# Substitutions in a nanobody against a MarR family regulator

The target was a MarR family DNA-binding transcriptional regulator from Erysipelotrichales.

Target sequence: MGEKRIGIEIRVLANLIGRCLNEVGFNDEQNSLTGPQGLVLGYLYDHQDHDIFQKDIEATFNVRRSSATGLLKSLETNGFIERVSVAYDARLKKIILTEKAYEFKESLEKCIQKMEAILVKDLEPQEIEDLIRIMNKIKNNLK

Starting nanobody, numbered sequentially along the chain: EVQLVESGGGVVQPGGSLRLSCVASRIVENIHFVAWYRQTPGNQRDWLATISRTGTKFYADSVKGRFTVSRDNAKNTVYLQMNSLRPEDTALYYCRDFRDSYWGQGTLVTVSS

Computed backbone of the complex, before any changes:
């Protein structure tokens, strides 16, 4: 009857975005990052002004501890991050970017810019503003 | 823990220059990745620049072209050369090695006519 299902459309769009990221060069022959790993790196690039711990990744991306552990371990194994103990709490390790991560930053940002250009190619500025506004309402309903 | 000490702050006029120094207080460790930050009262610290162990340099867009980070490994010192200073550059400036847990006291830079 009402054949428009917003949830399905959002999931289809997420899948299409994932394919687009691969096509614009999100992954190269020497560096293979999953979408979530790329998002975590992007977050770390944007928040260099304070120390970031695993709990911040869990909260920011709304993921379980085991998922955050897996993401961070993969990034560490691939040489993008290190985890370093802090003197005030032996149980905490802050996440720091490596030289490889800094060298990769421009490449990741260019890929994101290419994807964004594709997404908005035929959208008017007002449509972009409306889309973001509507998406924020939907996110708030799901909280 | 390296524990870097900031110095070189002062009062300058708009358009002026200053060079900040960041010196290791403990001689038992060599500096690694070092970053510069600044902070105004009531706000969080802003990242400005990072210099890697091998001397590769990274800058925030807000200071690119005006600020230059450099290092002298023999002296365990990192420098921040600030040129074309503006009143909005007025802040308490910090440096920190990526491995350090704590912040230093900072060095105050005031840009005013």

Every structure and outcome here came from computation, and none was measured in an experiment.

## Trial 1

Relative to the starting baseline, T to L at position 50, S to N at 52, T to E at 56 and F to L at 58 made the predicted interaction much weaker. No reliable pose emerged. In the binder's CDR2, S52 and T56 had donated hydrogen bonds to target E99, and F58 had rested against target Y102. A glutamate at 56 may have repelled E99, though any of the four could have contributed.

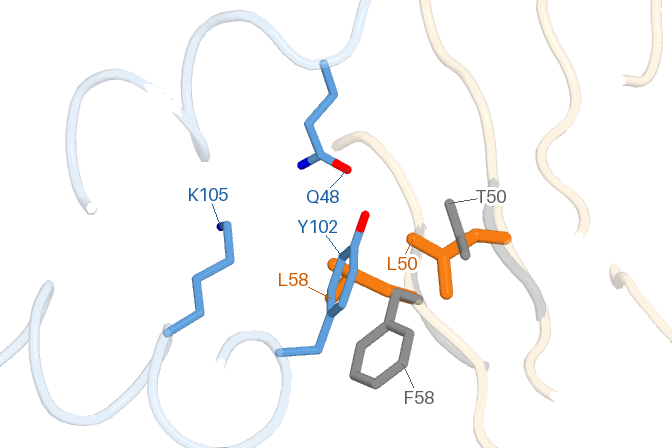
F to L at 58 and T to L at 50, overlaid on the earlier pose, with old side chains gray, new ones orange and target Q48, Y102 and K105 blue. Each close-up shows one of several predicted models, with close polar atoms joined by dashes; a bond that most other predictions lack is treated as absent in the text.

## Trial 2

The binder was changed by F to R at position 33, S to Y at 52, F to I at 58 and D to W at 100. What followed for predicted binding was severe impairment, with no dependable placement. Binder F33, in CDR1, had lain against target T98 and E99, right where S52 also bound. Arginine and tyrosine together may have crowded that patch.

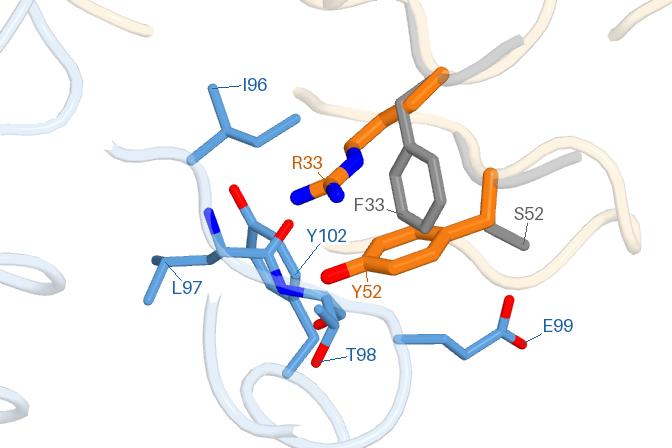
F to R at 33 and S to Y at 52, overlaid on the earlier pose beside target I96, E99 and Y102.

## Trial 3

The variant with S to D at position 52, D to G at 100 and S to G at 101 showed a large loss in predicted affinity and could not be placed confidently. In CDR3, the backbone of D100 had bonded to target K94, while S101 had nestled against target V86, A87 and Y88, hydrogen-bonding to the A87 backbone. Two glycines could have loosened this loop, and aspartate at 52 would have faced the like charge of target E99.

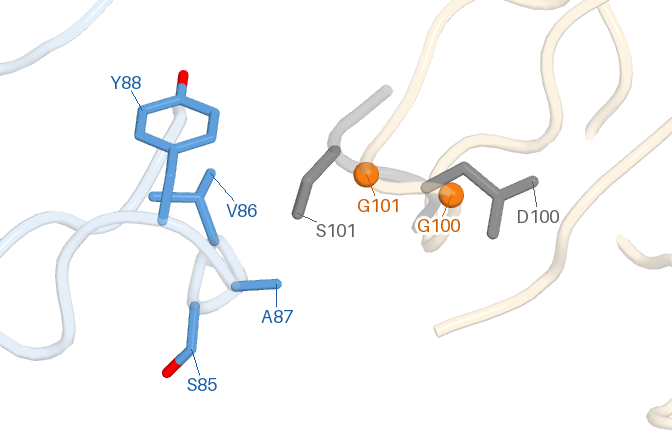
D to G at 100 and S to G at 101, overlaid on the earlier pose near target V86, A87 and Y88.

## Trial 4

Against the baseline, F to Q at position 33 and F to Y at 58 made the modelled interaction stronger. Binder Q33 traded packing on target T98 and E99 for a hydrogen bond to the backbone of target L97, while Y58 kept the ring contact with target Y102. Nearby, binder S52 settled against target E99, and binder F98 shifted from target Y102 to V84. An amide may suit an exposed backbone better than a phenyl ring does, but the two substitutions shared the credit. Both were carried forward.

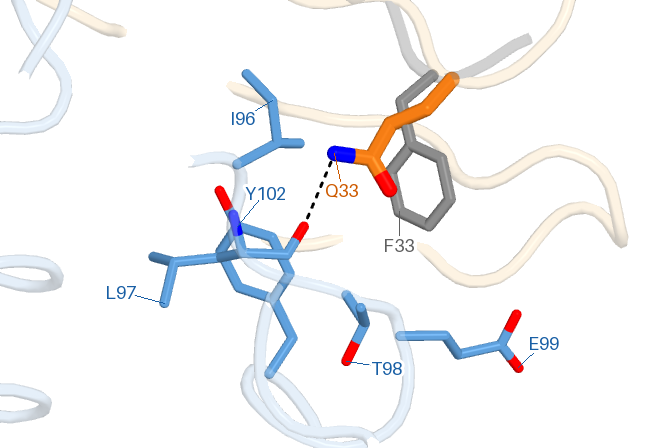
F to Q at 33, with target L97, T98 and E99.

## Trial 5

Next came Q to Y at position 33 and Y to E at 58. Predicted binding was badly impaired, and no credible pose remained. The pair removed both the amide that had reached the target L97 backbone and the ring on target Y102. It also put a negative charge near an already acidic helix, a plausible further cost.

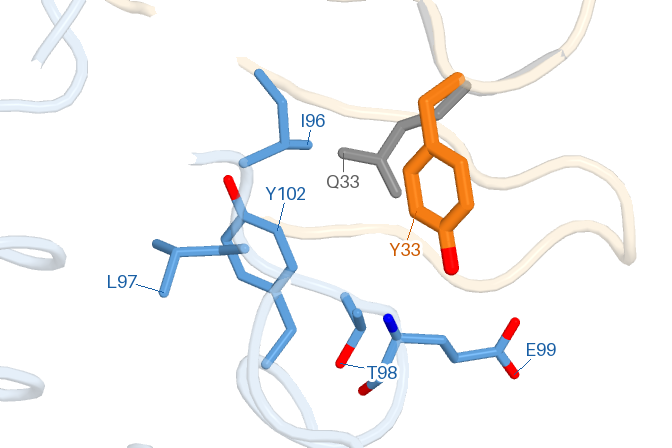
Q to Y at 33, overlaid on the earlier pose beside target L97, T98 and E99.

## Trial 6

Combining Q to Y at position 33, T to W at 50, Y to H at 58 and S to L at 101 gave a steep loss in computed affinity, without a trustworthy pose. Binder T50 had both touched and hydrogen-bonded to target Y102, and S101 had bonded to the target A87 backbone. Tryptophan and leucine lack those hydroxyls and may have been too bulky.

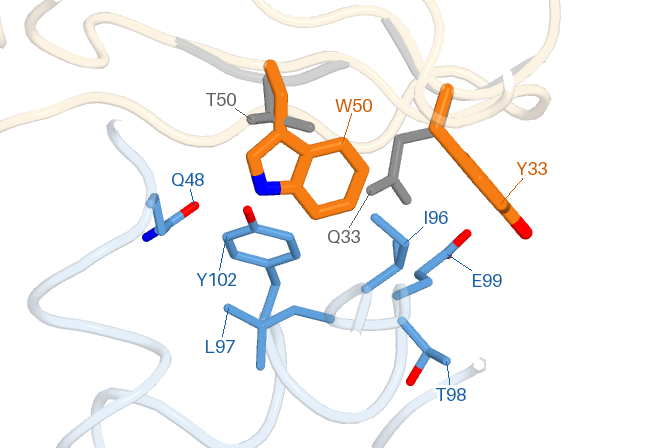
Q to Y at 33 and T to W at 50, overlaid on the earlier pose near target Q48, L97 and Y102.

## Trial 7

Compared with the baseline, R to I at position 96 and R to S at 99 made the predicted interaction far weaker, leaving the pose unresolved. Consider what these CDR3 arginines had been doing. R99 only grazed target V84, but R96 formed a salt bridge with target D51, despite the positive target K94 nearby. Losing that bridge seemed the likelier cause.

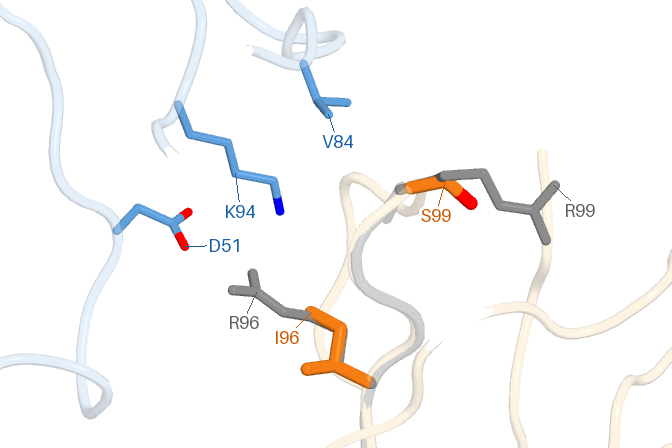
R to I at 96 and R to S at 99, overlaid on the earlier pose with target D51, V84 and K94.

## Trial 8

The binder received Y to L at position 58 and S to T at 101. The predicted result was a major impairment, with no convincing complex. These look like mild substitutions. Yet leucine offers target Y102 no flat ring, and threonine's extra methyl may have fitted poorly against the target loop from V86 to Y88.

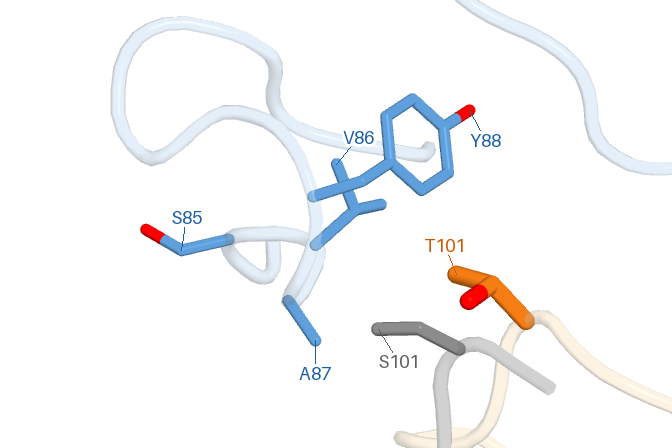
S to T at 101, with target V86, A87 and Y88.

## Trial 9

A variant carrying Y to W at position 58, D to S at 100, S to A at 101 and Y to P at 102 lost heavily in predicted affinity and had no reliable pose. Binder Y102 had lain against target A87 and Y88. Proline removed that ring and may have bent CDR3, while alanine removed the neighbouring hydroxyl. Tryptophan's own effect could not be separated out.

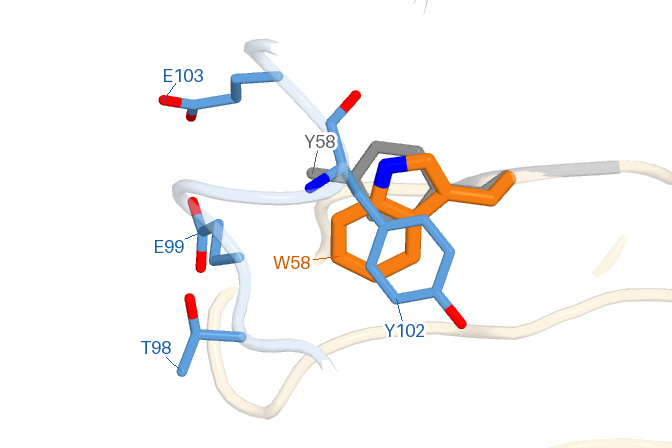
Y to W at 58, overlaid on the earlier pose near target E99, Y102 and E103.

## Trial 10

Relative to the baseline, S to H at position 52, T to H at 56, Y to F at 58 and R to Q at 96 made the computed interaction much weaker. Its geometry was uncertain. Phenylalanine had served at 58 in the starting binder, so suspicion fell more on the histidines replacing small partners of target E99, and on losing the charge that paired with target D51.

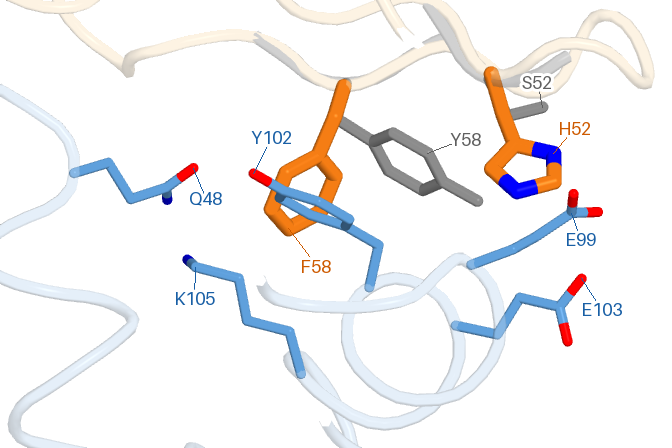
Y to F at 58 and S to H at 52, overlaid on the earlier pose near target E99, Y102 and E103.

## Trial 11

The substitutions here were T to G at position 56 and Y to R at 102, and predicted binding suffered greatly. Neither new residue held a steady contact. The hydrogen bond from binder 56 to target E99 disappeared, as did the packing of binder 102 on target A87 and Y88. Binder S101 also lost its packing on A87, suggesting that the tyrosine had helped seat its neighbour.

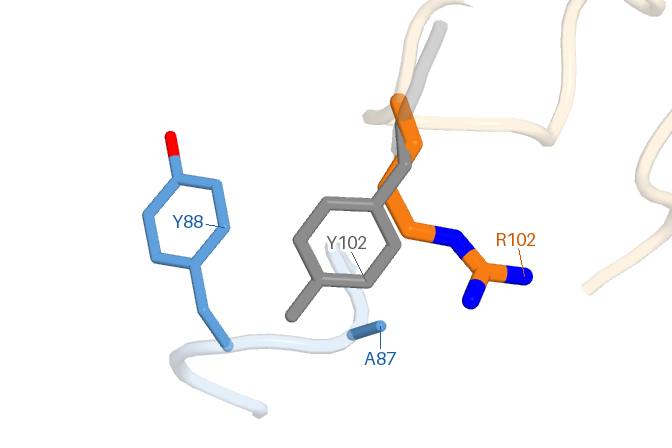
Y to R at 102, with target A87 and Y88.

## Trial 12

With T to E at position 56, Y to H at 58 and D to L at 100, the variant showed a large drop in expected affinity and no well-defined pose. As in trial 1, an acid replaced a hydrogen-bond donor to target E99, so repulsion was plausible. Histidine also offered target Y102 a smaller ring. Binder D100 had bonded through its backbone, which left leucine's role unclear.

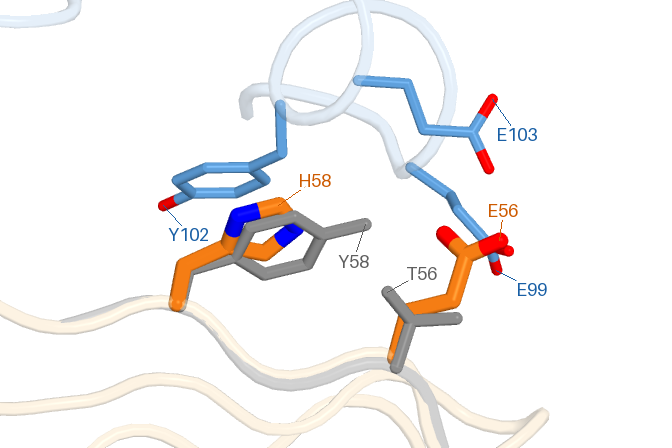
Y to H at 58 and T to E at 56, overlaid on the earlier pose beside target E99, Y102 and E103.

## Trial 13

Set against the baseline, E to P at position 29, S to G at 52 and R to Y at 99 made the predicted interaction stronger. Where arginine had brushed target V84, binder Y99 packed on target V84 and I96 and hydrogen-bonded to target E82. That is appealing chemistry, with a ring covering nonpolar side chains and a hydroxyl reaching the acid beside them.

Position 29 made no steady contact before or after. Binder positions 52 and 56 both lost their hydrogen bonds to target E99, but Q33 gained packing there and a bond to its backbone, and binder F98 returned to target Y102. The tyrosine probably helped, although it was never tested alone. All three substitutions entered the baseline.

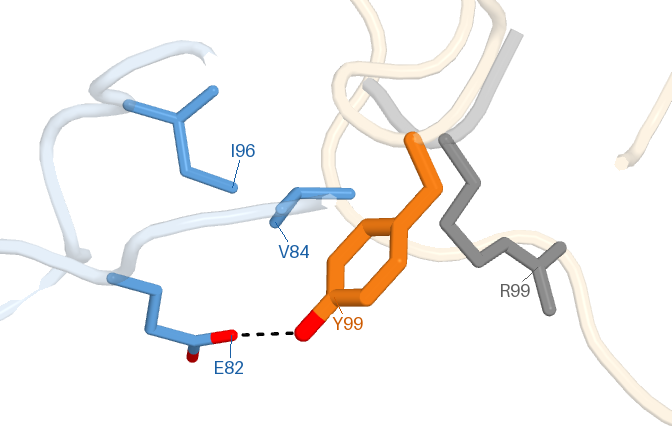
R to Y at 99, with target E82, V84 and I96.

## Trial 14

The binder was altered by T to E at position 50, T to S at 54, Y to S at 58 and S to F at 101. Modelled binding was sharply impaired, and no pose was dependable. Binder T50 and Y58, both partners of target Y102, were replaced at once, and T54, which bonded to and packed on target E99, lost a methyl. Phenylalanine may also have overfilled the space beside target A87.

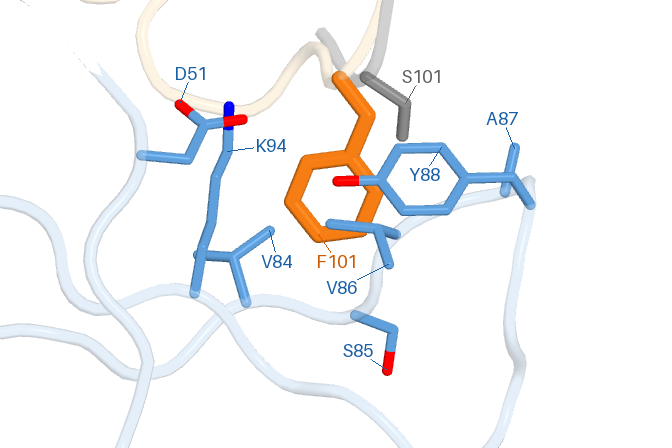
S to F at 101, overlaid on the earlier pose near target V86, A87 and Y88.

## Trial 15

The variant with N to S at position 30, T to S at 54, T to K at 56 and S to G at 101 showed a large predicted loss in affinity, with no secure placement. Binder N30 had made no steady contact, and T56 now only skimmed target E99. That pointed toward the trimming of T54 and S101, which had both packed and hydrogen-bonded, without clearing the lysine.

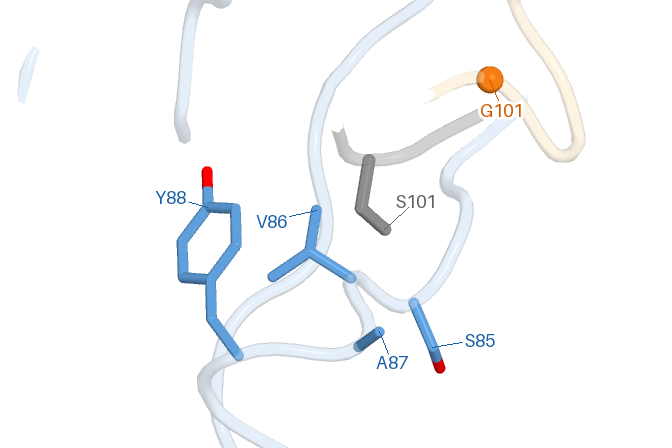
S to G at 101, overlaid on the earlier pose with target V86, A87 and Y88.

## Trial 16

Relative to the baseline, T to S at position 54, T to K at 56, R to H at 96 and Y to K at 99 made the predicted interaction far weaker. No confident arrangement was found. Histidine, short and mostly neutral, would be a poor substitute in the salt bridge to target D51. Lysine at 99 might reach target E82, but has no ring to lay over target V84 and I96.

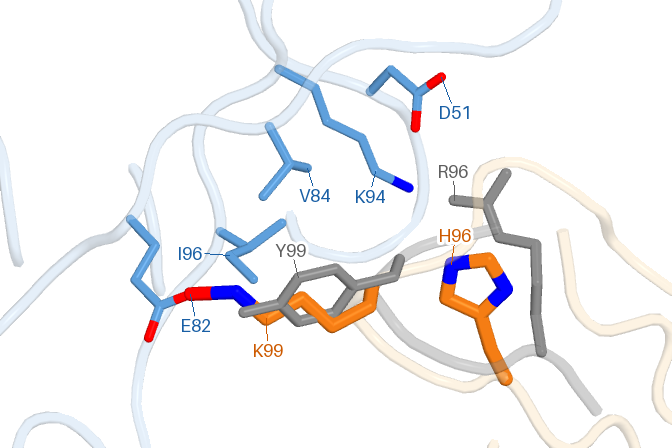
Y to K at 99 and R to H at 96, with target D51, E82, V84, K94 and I96.

## Trial 17

The binder took on N to R at position 30, T to R at 56, K to G at 57 and F to L at 98. What followed for predicted binding was enhancement. Binder R56 packed against target E103 and formed a salt bridge with it, and Y58 gained a hydrogen bond to the same glutamate. Binder L98 kept the backbone bond to target K94 and the packing on target I96, but lost target Y102. Binder Q33 lost its packing on target E99, and positions 30 and 57 still made no steady contact.

Engaging E103 was the likeliest benefit. Lysine at 56 had appeared only in much weaker variants, but with other substitutions, so the two bases were never compared cleanly. All four substitutions were kept.

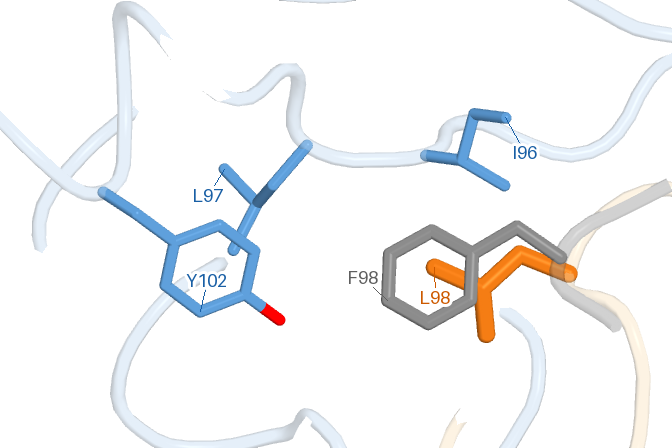
F to L at 98, with target I96, L97 and Y102.

## Trial 18

The variant with Y to S at position 58 and R to Q at 96 showed a large loss in computed affinity. Serine still touched target Y102 but no longer reached target E103. Glutamine gave up the salt bridge to target D51 and merely grazed target K94. Elsewhere, binder S101 lost packing on target V86 and A87, and Q33 lost its bond to the target E99 backbone. New contacts, including a backbone bond from binder W47 to target D49, evidently did not compensate.

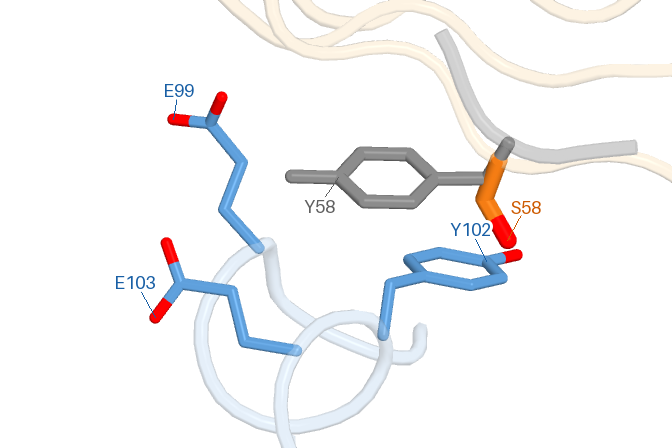
Y to S at 58, with target E99, Y102 and E103.

## The resulting design

The best design came from trial 17 and carried the substitutions of trials 4, 13 and 17. It was predicted to bind far better than the start, with moderate confidence in the modelled interface.

Final sequence: EVQLVESGGGVVQPGGSLRLSCVASRIVPRIHQVAWYRQTPGNQRDWLATIGRTGRGYYADSVKGRFTVSRDNAKNTVYLQMNSLRPEDTALYYCRDLYDSYWGQGTLVTVSS

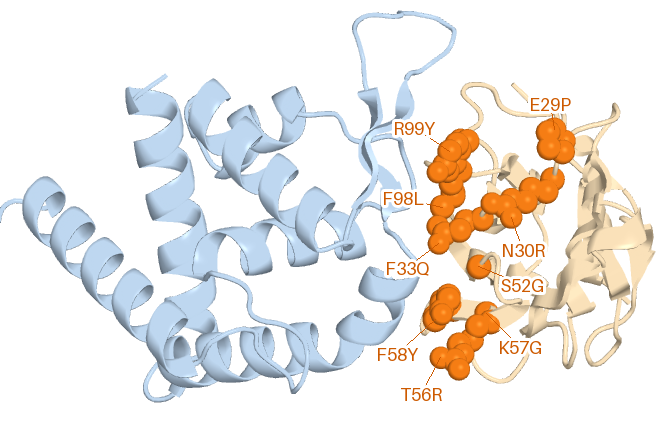
The final complex, with the target pale blue, the binder pale orange and side chains that differ from the start as orange spheres.

## What this target wants

So what did the predictions favor? Along the target helix bearing E99, Y102 and E103, they favored hydrogen-bond donors and a positive charge: threonines at binder 50 and 54, arginine at 56 and tyrosine at 58. Glutamine at 33 reached the target backbone at L97 and E99.

In CDR3, they favored arginine at 96 for target D51, leucine or phenylalanine at 98 for target I96, and tyrosine at 99 for target E82, V84 and I96. The binder backbone at 98 and 100 bonded to target K94, while S101 and Y102 held the target loop from V86 to Y88.

The predictions argued against acids in CDR2, anything larger than serine at 52, losing the ring at 58 or 102, and replacing R96 or S101. Every trial changed several residues, so these were patterns across combinations, and no single substitution was shown to be responsible.